A histidine sits in a loop of a DUF4232 domain-containing protein from Actinomycetes, just ahead of a run of threonines, a glycine and a pair of prolines. Its ring can both form hydrogen bonds and lie against other side chains. This loop and its surroundings formed the site for a 65-residue helical minibinder.

Target sequence: MRPGGGLLVVVALLATLTSCGRHAAIRQDPVLPPPVARSAPTQPEPACADGLRFTTEGGDAASGLRVMSVEVVNCGTEPVQLNGHPQVRLLDERWQPLDVSVLPGSGGIAQVGGFDDPPQPITVRPGERARSAFLWRNTHTTTGPPQVGSHVDIAAAPGGAWQSLVPVSPARDINIDLGNTGRVGVRAWYR

Starting binder: QNFLDRVFELFKAIMRALGISEEYIEYYRKKLKRIGKMEPGRMRIEFKDAIEDFTNDAGLKIAEE

In silico complex, binder last:
């Protein structure tokens, strides 16, 4: 029996799915004029805990590499000082902590512009925001269970108050699929 | 919908024939389902990465048998 026979069938099958998905996604049914304006319900309004709110609009991908944005908004009434990295915990779909390495900067994962910039003091006034980001590889094998972050707990600094990172449009959820790599890099706060 | 379900069943049968555990078959199913809901540009990257991981891992499994 020749090696790779099942592999070729799997590749062809996956290509078919991509084509069908692309065709289905492209063909919208806009027969009717626009419905009523989208009035209210998108995502629940985010909480403002201790004057801060953490959100993500989602991420981006390159071959084997993933990045997800993080934003903090000062939704309080006093200026907030940031200096360093957010504290981060990844949680699975059952809200249990993942046993993974959360590393400052790129953690040697990849060279990505800005990820290894040193922390600098940032004053975030009411209504202003600052940014961070996560970096990881999603390589996996069947030799060990993959680790997938479905939720993220985040704090502005060590000792800070923990809250959930909230996905906001266009992101609909969080899916930090580390595969078997077990490492995620966290960028220092920046403007 | 029925077409995608039938494709997933065939994909599962192929993976079982390659000796991939039910645990990983379910992981791949979830992963492919998420990829199918992504924007076209992102979908292409995610799909390519998934194929490369699968083909490399499946090749190792076949060689070990």
């Amino acid at each position: 029996m020749r090696p790779g026979g099942g592999l070729l069938v799997v590749v062809a099958l996956l290509a078919t799915l991509t084509s069908c998905g692309r065709h289905a996604a492209i063909r919208q049914d806009p027969v009717l004029p626009p419905p009523v304006a989208r009035s209210a319900p998108t995502q629940p309004e985010p909480a403002c805990a201790d004057g801060l709110r953490f959100t993500t609009e989602g991420g981006d991908a390159a071959s084997g590499l993933r990045v997800m944005s993080v934003e903090v908004v000062n939704c309080g009434t006093e200026p907030v000082q940031l200096n360093g990295h957010p504290q981060v915990r990844l949680l699975d779909e059952r809200w249990q902590p993942l046993d993974v390495s959360v590393l400052p900067g790129s953690g040697g994962i990849a060279q990505v512009g800005g990820f290894d910039d040193p922390p600098q003091p940032i004053t975030v006034r009411p209504g202003e925001r600052a940014r961070s980001a996560f970096l990881w590889r999603n390589t996996h094998t069947t030799t060990g269970p993959p680790q997938v972050g479905s939720h993220v707990d985040i704090a502005a600094a060590p000792g800070g108050a923990w809250q959930s990172l909230v996905p906001v449009s266009p992101a609909r959820d969080i899916n930090i699929d580390l595969g078997n790599t077990g490492r995620v890099g966290v960028r220092a706060w920046y403007r | 919908q029925n077409f995608l379900d039938r494709v997933f069943e065939l994909f599962k049968a192929i993976m079982r024939a390659l000796g991939i555990s039910e645990e990983y078959i379910e992981y791949y199913r979830k992963k492919l389902k998420r990829i199918g809901k992504m924007e076209p540009g992102r979908m292409r990257i995610e799909f390519k990465d998934a194929i490369e991981d699968f083909t490399n891992d499946a090749g190792l499994k076949i060689a070990e048998e």

All structures and changes in binding described here were computed, not measured in the laboratory.

In the starting design, the binder's helix 2 placed Y24, Y27 and Y28 along the target loop running from that histidine, H140, to P146. Binder K30, K31 and R34 formed salt bridges with target E93, D177 and D173, respectively. From helix 3, binder E46 and D49 paired with target R66.

## Design 1: Y24R

With Y24R in helix 2, predicted affinity fell steeply. The tyrosine had rested against target G144, P145 and P146 and hydrogen-bonded to the G144 backbone. The arginine variant could not be placed reliably, so its contacts are unknown, but a flexible, charged chain was probably a poor substitute for a ring beside the prolines. The starting design was kept.

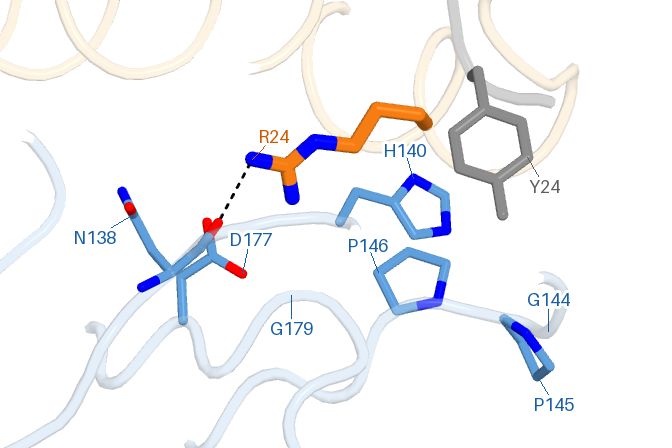
Y24R, with the old side chain in gray, the new one in orange, and target residues including H140, G144, P145 and P146 in blue. In every panel, a dashed line is a polar contact in that particular model; only those that persist from model to model count as bonds in the text.

## Design 2: L10I, D57F, E65Q

The combination of L10I, D57F and E65Q scored far above the start and became the best design so far. In helix 3, D57 had only grazed target T142, whereas F57 lay against target H140. The binder shifted, and its Y24 and K61 gained hydrogen bonds to the target's T143 backbone. Position 10 in helix 1 and position 65 at the tail made no lasting contact, so added hydrophobic surface beside H140 is the likeliest explanation, although D57F was not tested alone. All three mutations were carried forward.

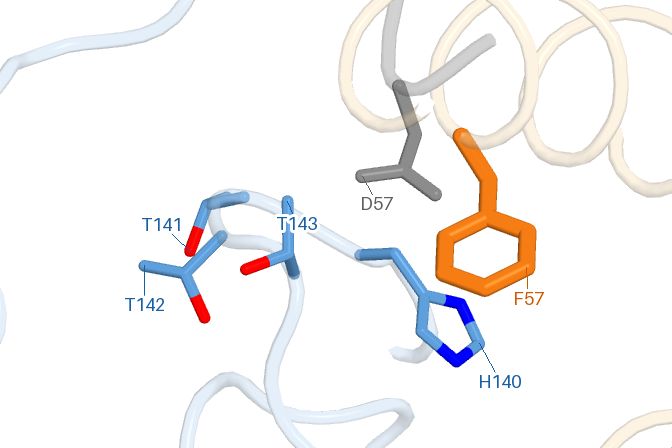
D57F beside target H140, T141, T142 and T143.

## Design 3: A58V

A58V in helix 3 left predicted affinity essentially unchanged. Neither alanine nor valine engaged the target, and the mutation was not retained.

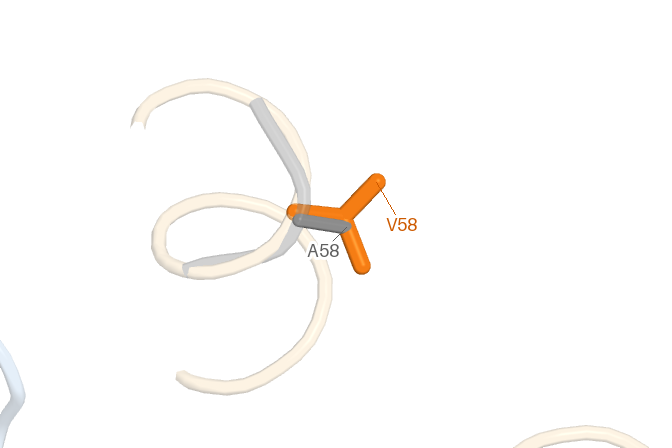
A58V, with no target residue near enough to be drawn.

## Design 4: I14L, L18H, R34M

A design carrying I14L, L18H and R34M was expected to be a weaker binder than design 2 and was set aside. Positions 14 and 18 in helix 1 had no stable contact before or after. In helix 2, methionine preserved the contact of R34 with target N175 but could not form its salt bridge to D173. Binder K31 also lost a hydrogen bond to the target's N138 backbone. The missing charge is a plausible cause, though the helix 1 mutations may have contributed.

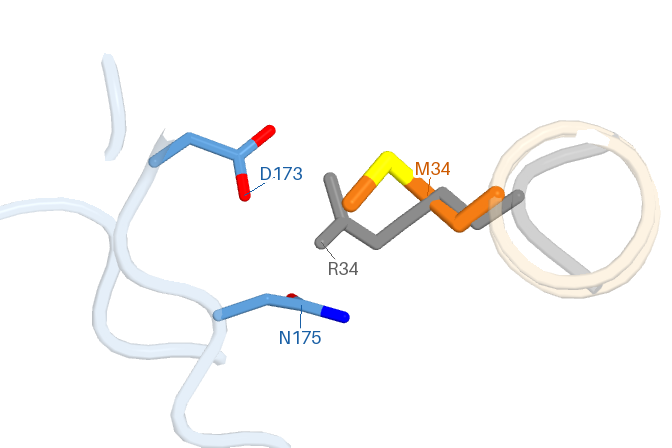
R34M with target D173 and N175.

## Design 5: E52A

The helix 3 mutation E52A scored about level with design 2 and was not adopted. Glutamate had only brushed target S63, and alanine gave up that marginal contact at no apparent cost.

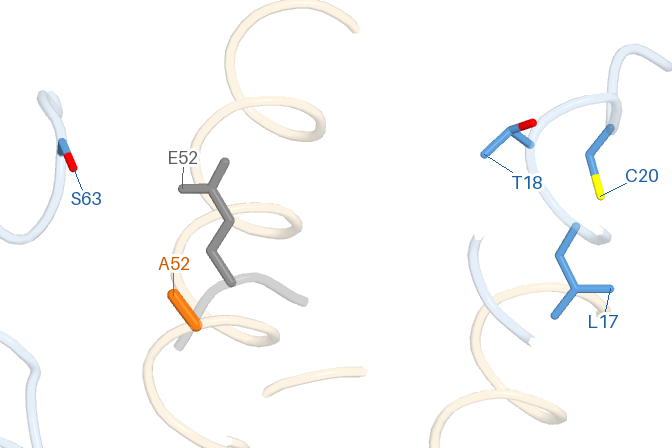
E52A near target L17, T18, C20 and S63.

## Design 6: E52M, L60P, K61E

Together, E52M, L60P and K61E in helix 3 were strongly disfavored by the calculation, leaving design 2 in place. Binder L60 had covered target T141 and T142, and K61 had hydrogen-bonded to the T143 backbone. None of the new residues held a contact, and the binder shifted, rearranging Y24 along the loop. Proline lacks the backbone NH that a helix needs and may have distorted this segment, but its effect cannot be separated from those of the other mutations.

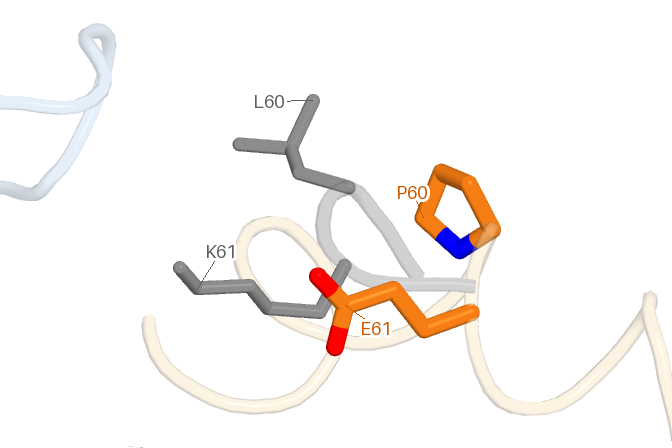
L60P and K61E, with the old binder laid onto the new pose and no target residue close enough to draw.

## Design 7: I51V, E52A, F57L

Predicted affinity held steady when I51V, E52A and F57L were combined in helix 3. Positions 51 and 52 had little or no contact to lose, and leucine took the place of phenylalanine against target H140. Hydrogen bonds to the target's T143 and N138 backbones disappeared, perhaps offset as binder Y24 reached target H140 and N180. Design 2 remained the best design so far.

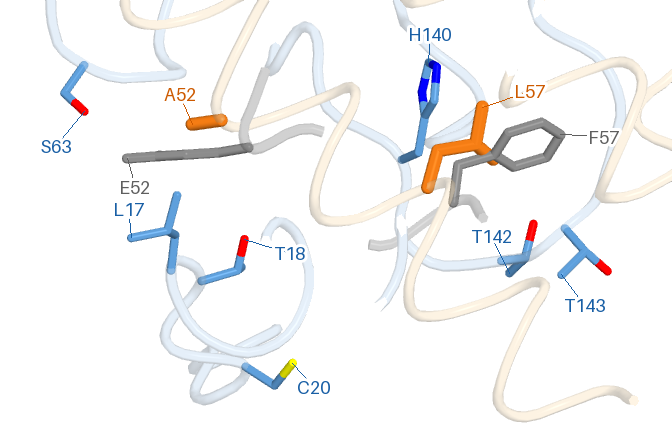
F57L and E52A with target residues including S63, H140, T142 and T143.

## Design 8: R34V

On its own, R34V scored below design 2 and was dropped. The short, neutral valine lost the salt bridge to target D173 and scarcely reached N175. This single mutation showed that the arginine contributed to predicted affinity, and it strengthened the inference that design 4 had suffered from losing the same salt bridge.

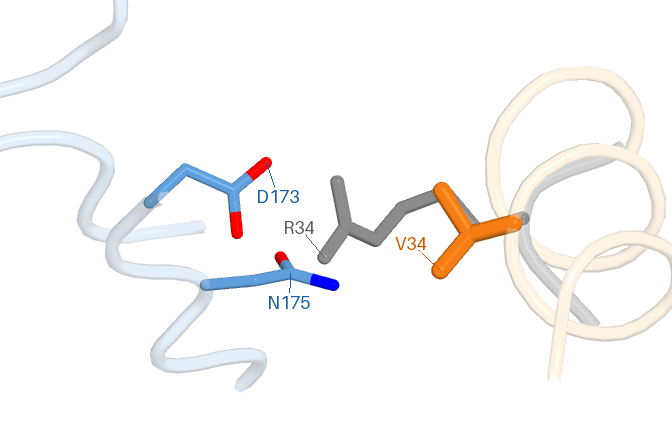
R34V with target D173 and N175.

## Design 9: Y28H, E46W, E52T

Predicted affinity fell with Y28H, E46W and E52T, and none was kept. In helix 2, histidine failed to reproduce the hydrogen bond from Y28 to target H140. In helix 3, tryptophan leaned on target A61 and R66 but gave up the salt bridge that E46 had made with R66, while T52 made no lasting contact. Either lost polar interaction could explain the decline, as could the loosening of binder Y24 from target T143 and G144.

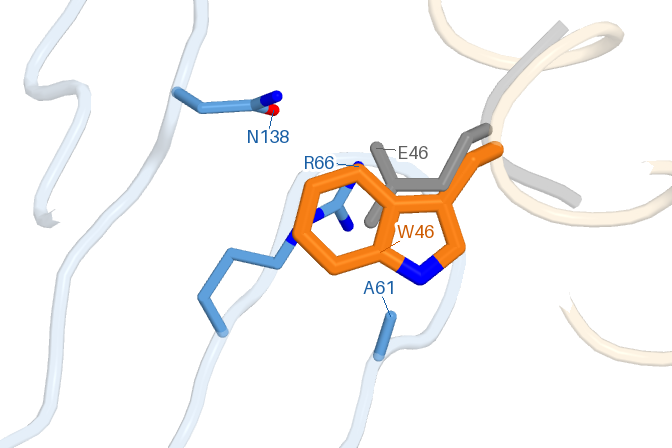
E46W among target A61, R66 and N138.

## Design 10: F57L

F57L alone was neither favored nor disfavored relative to design 2, so phenylalanine stayed. Leucine again lay against target H140, with much the same exchange of surrounding contacts as in design 7. Position 57 therefore appeared not to need an aromatic ring, since an aliphatic side chain served about as well.

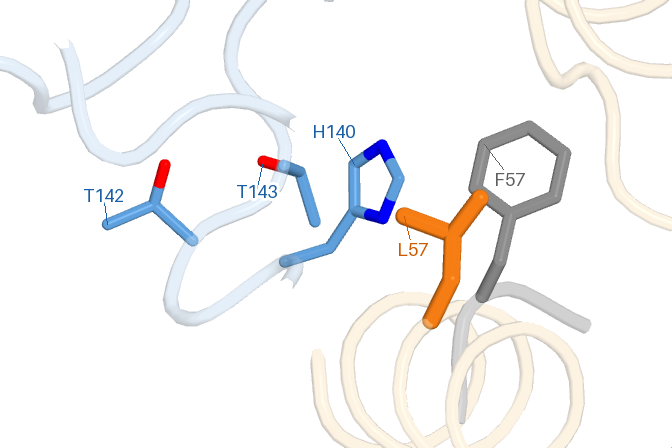
F57L beside target H140, T142 and T143.

## Design 11: I14F

In helix 1, I14F made no appreciable difference to predicted affinity and was not carried forward. Isoleucine had made no stable contact, and the larger ring only skimmed target G6. The binder shifted, trading hydrogen bonds to the target backbone for contacts of its Y24 with target H140 and its F57 with target T143.

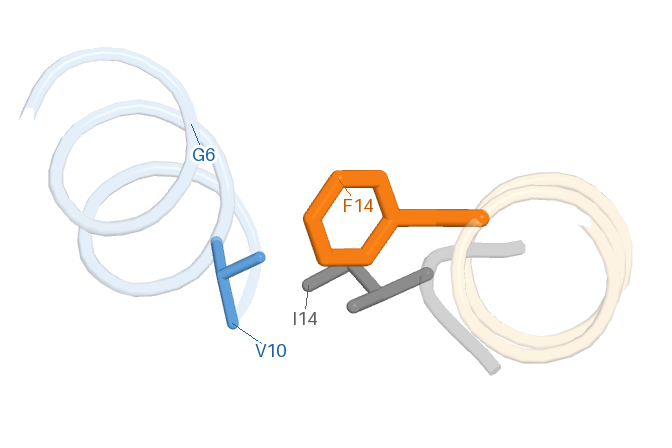
I14F near target G6 and V10, with the old binder laid onto the new pose.

## Design 12: Y24W, R34S, F57S

The design with Y24W, R34S and F57S was expected to be a much weaker binder than design 2 and was discarded. Tryptophan met target H140, P145 and P146 but lacked the tyrosine's hydrogen bonds to the T143 and G144 backbone. S34 lost the salt bridge to target D173. S57 replaced a hydrophobic contact with target H140 by a hydrogen bond, while binder D53 lost its own hydrogen bonds to that histidine. With so much disturbed, no single mutation can be blamed.

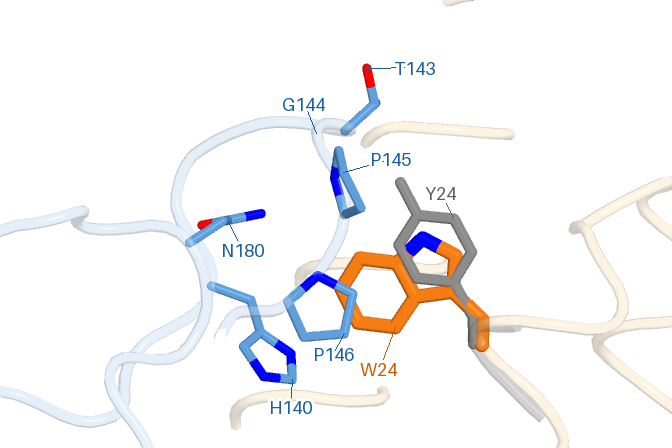
Y24W with target H140, T143 to P146, and N180.

## Design 13: E23D, R34E, I62K

The calculation disfavored E23D, R34E and I62K as a set, and design 2 was retained. In helix 2, D23 lost a faint contact with the target prolines, and E34 put a negative charge beside target D173, where arginine had formed a salt bridge. Position 62 in helix 3 stayed out of contact. The binder shifted, and its Y24 lost the hydrogen bond to target G144. Charge repulsion is a reasonable explanation, consistent with the other replacements of R34.

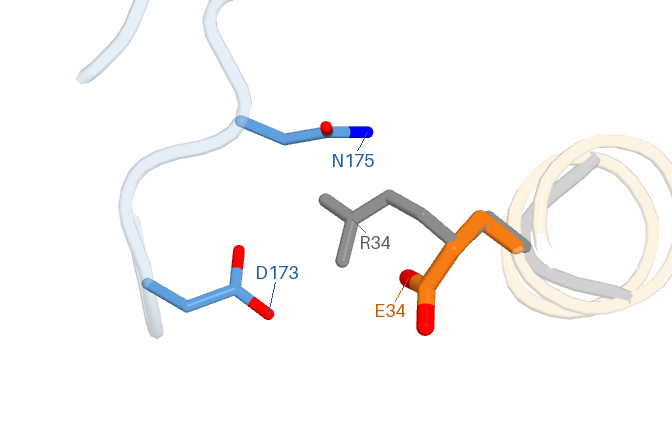
R34E with target D173 and N175.

## Design 14: Y24H

With Y24H alone, predicted affinity rose above that of design 2, making this the best design so far and the basis for subsequent mutations. Histidine kept the tyrosine's contacts with target P145 and P146 and its hydrogen bond to the G144 backbone. It also lay against target H140 and hydrogen-bonded to it. Binder E23 settled against target P146 and binder F57 against T143, although positions 24 and 61 no longer hydrogen-bonded to the T143 backbone. The smaller ring, with its two nitrogens, seemingly suited the space between H140 and G144.

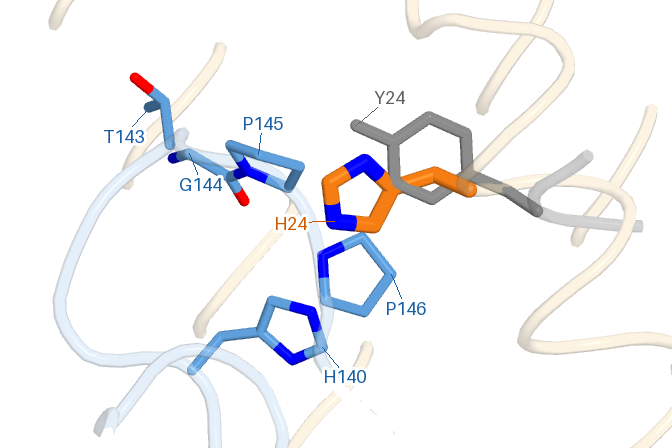
Y24H beside target H140, T143, G144, P145 and P146.

## Design 15: D49T, F57Y, L60Y

Adding D49T, F57Y and L60Y to helix 3 gave a design that scored far below design 14 and was not kept. Both tyrosines preserved their predecessors' loop contacts, and Y57 added a hydrogen bond to the target's T143 backbone. T49, however, lost the aspartate's salt bridge to target R66 and its hydrogen bond to the G64 backbone. That loss may have dominated, but the bulkier tyrosines could also have contributed to the accompanying shift, which loosened binder H24 from the loop.

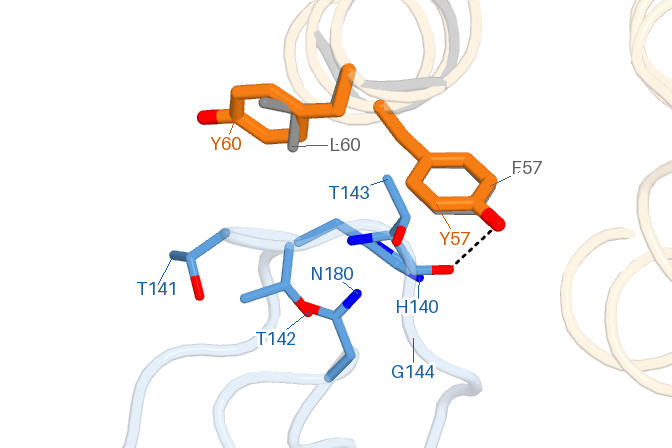
L60Y and F57Y near target H140 to G144 and N180, with the old binder laid onto the new pose.

## Design 16: F3V, R6E, D53H

After F3V, R6E and D53H were introduced, predicted affinity fell sharply, so design 14 stood. The helix 1 mutations removed only a glancing contact between binder R6 and target L7. In helix 3, D53 had hydrogen-bonded to both the backbone and the side chain of target H140, whereas H53 touched only T139. The binder moved, and its Y28 also lost its hydrogen bond to H140. Disruption of this polar network is the most likely cause, though effects within helix 1 cannot be excluded.

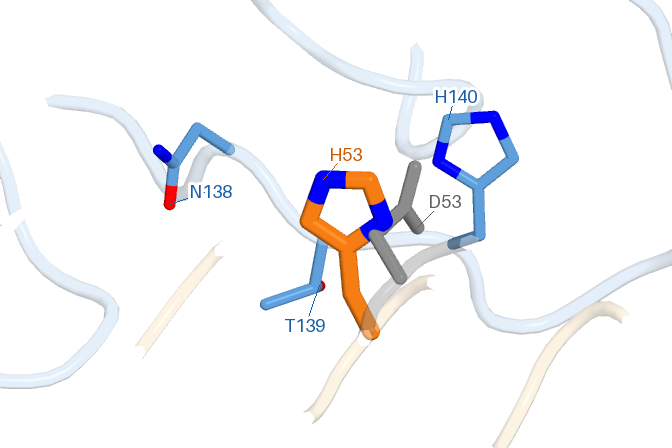
D53H with target N138, T139 and H140.

## Design 17: L60M

L60M in helix 3 scored about the same as design 14 and was not adopted. Like leucine, methionine covered target T141 and T142, and it also reached H140 as the binder shifted. The added contact brought no evident benefit.

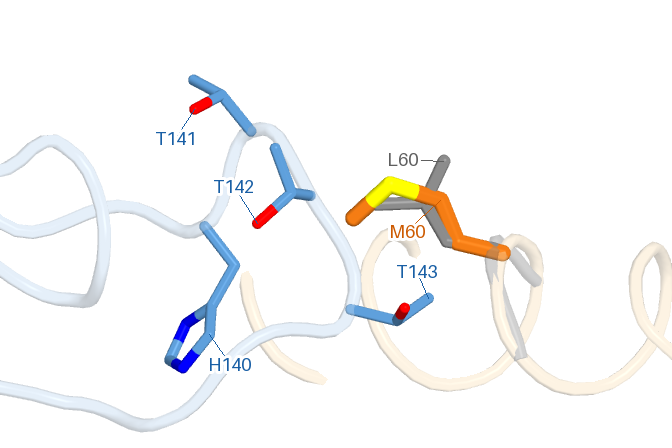
L60M beside target H140 to T143, with the old binder laid onto the new pose.

## What the target asks of a binder

The best design overall was design 14, which carried L10I, Y24H, D57F and E65Q. It scored far above the start, and its interface was predicted with confidence.

Final binder: QNFLDRVFEIFKAIMRALGISEEHIEYYRKKLKRIGKMEPGRMRIEFKDAIEDFTNFAGLKIAEQ

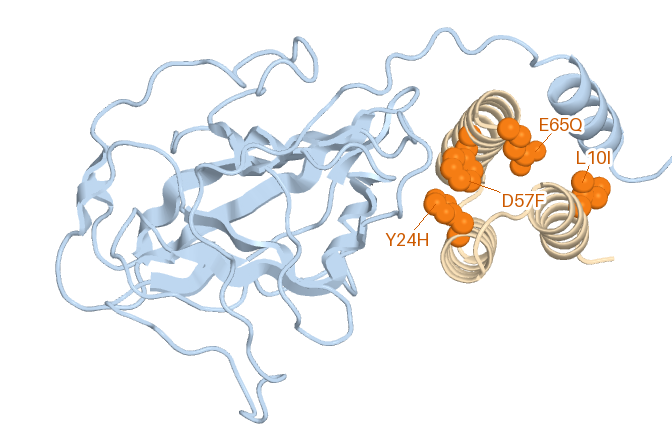
The whole final complex, with the target in pale blue, the binder in pale orange and the side chains that differ from the start as orange spheres.

The predictions favor a binder that surrounds target H140 from helices 2 and 3. At binder position 24, they prefer a ring that lies against the prolines and hydrogen-bonds to the loop, with histidine ahead of tyrosine. Position 57 accepts phenylalanine or leucine against H140, and position 60 accepts leucine or methionine over the threonines. Binder D53 and Y28 supply hydrogen bonds to H140, although their value is inferred from combined mutations.

Around this center, the predictions favor complementary charges. The clearest case is binder R34 opposite target D173, with less direct support for binder D49 and E46 opposite target R66. Binder positions 14, 52 and 58 tolerated the single mutations tried there.

The calculations argue against arginine at position 24 and against removing or reversing the positive charge at 34. With less certainty about the individual causes, they also disfavor replacing the aspartates at 49 and 53, or placing proline and an acidic residue at 60 and 61, where helix 3 meets the target loop.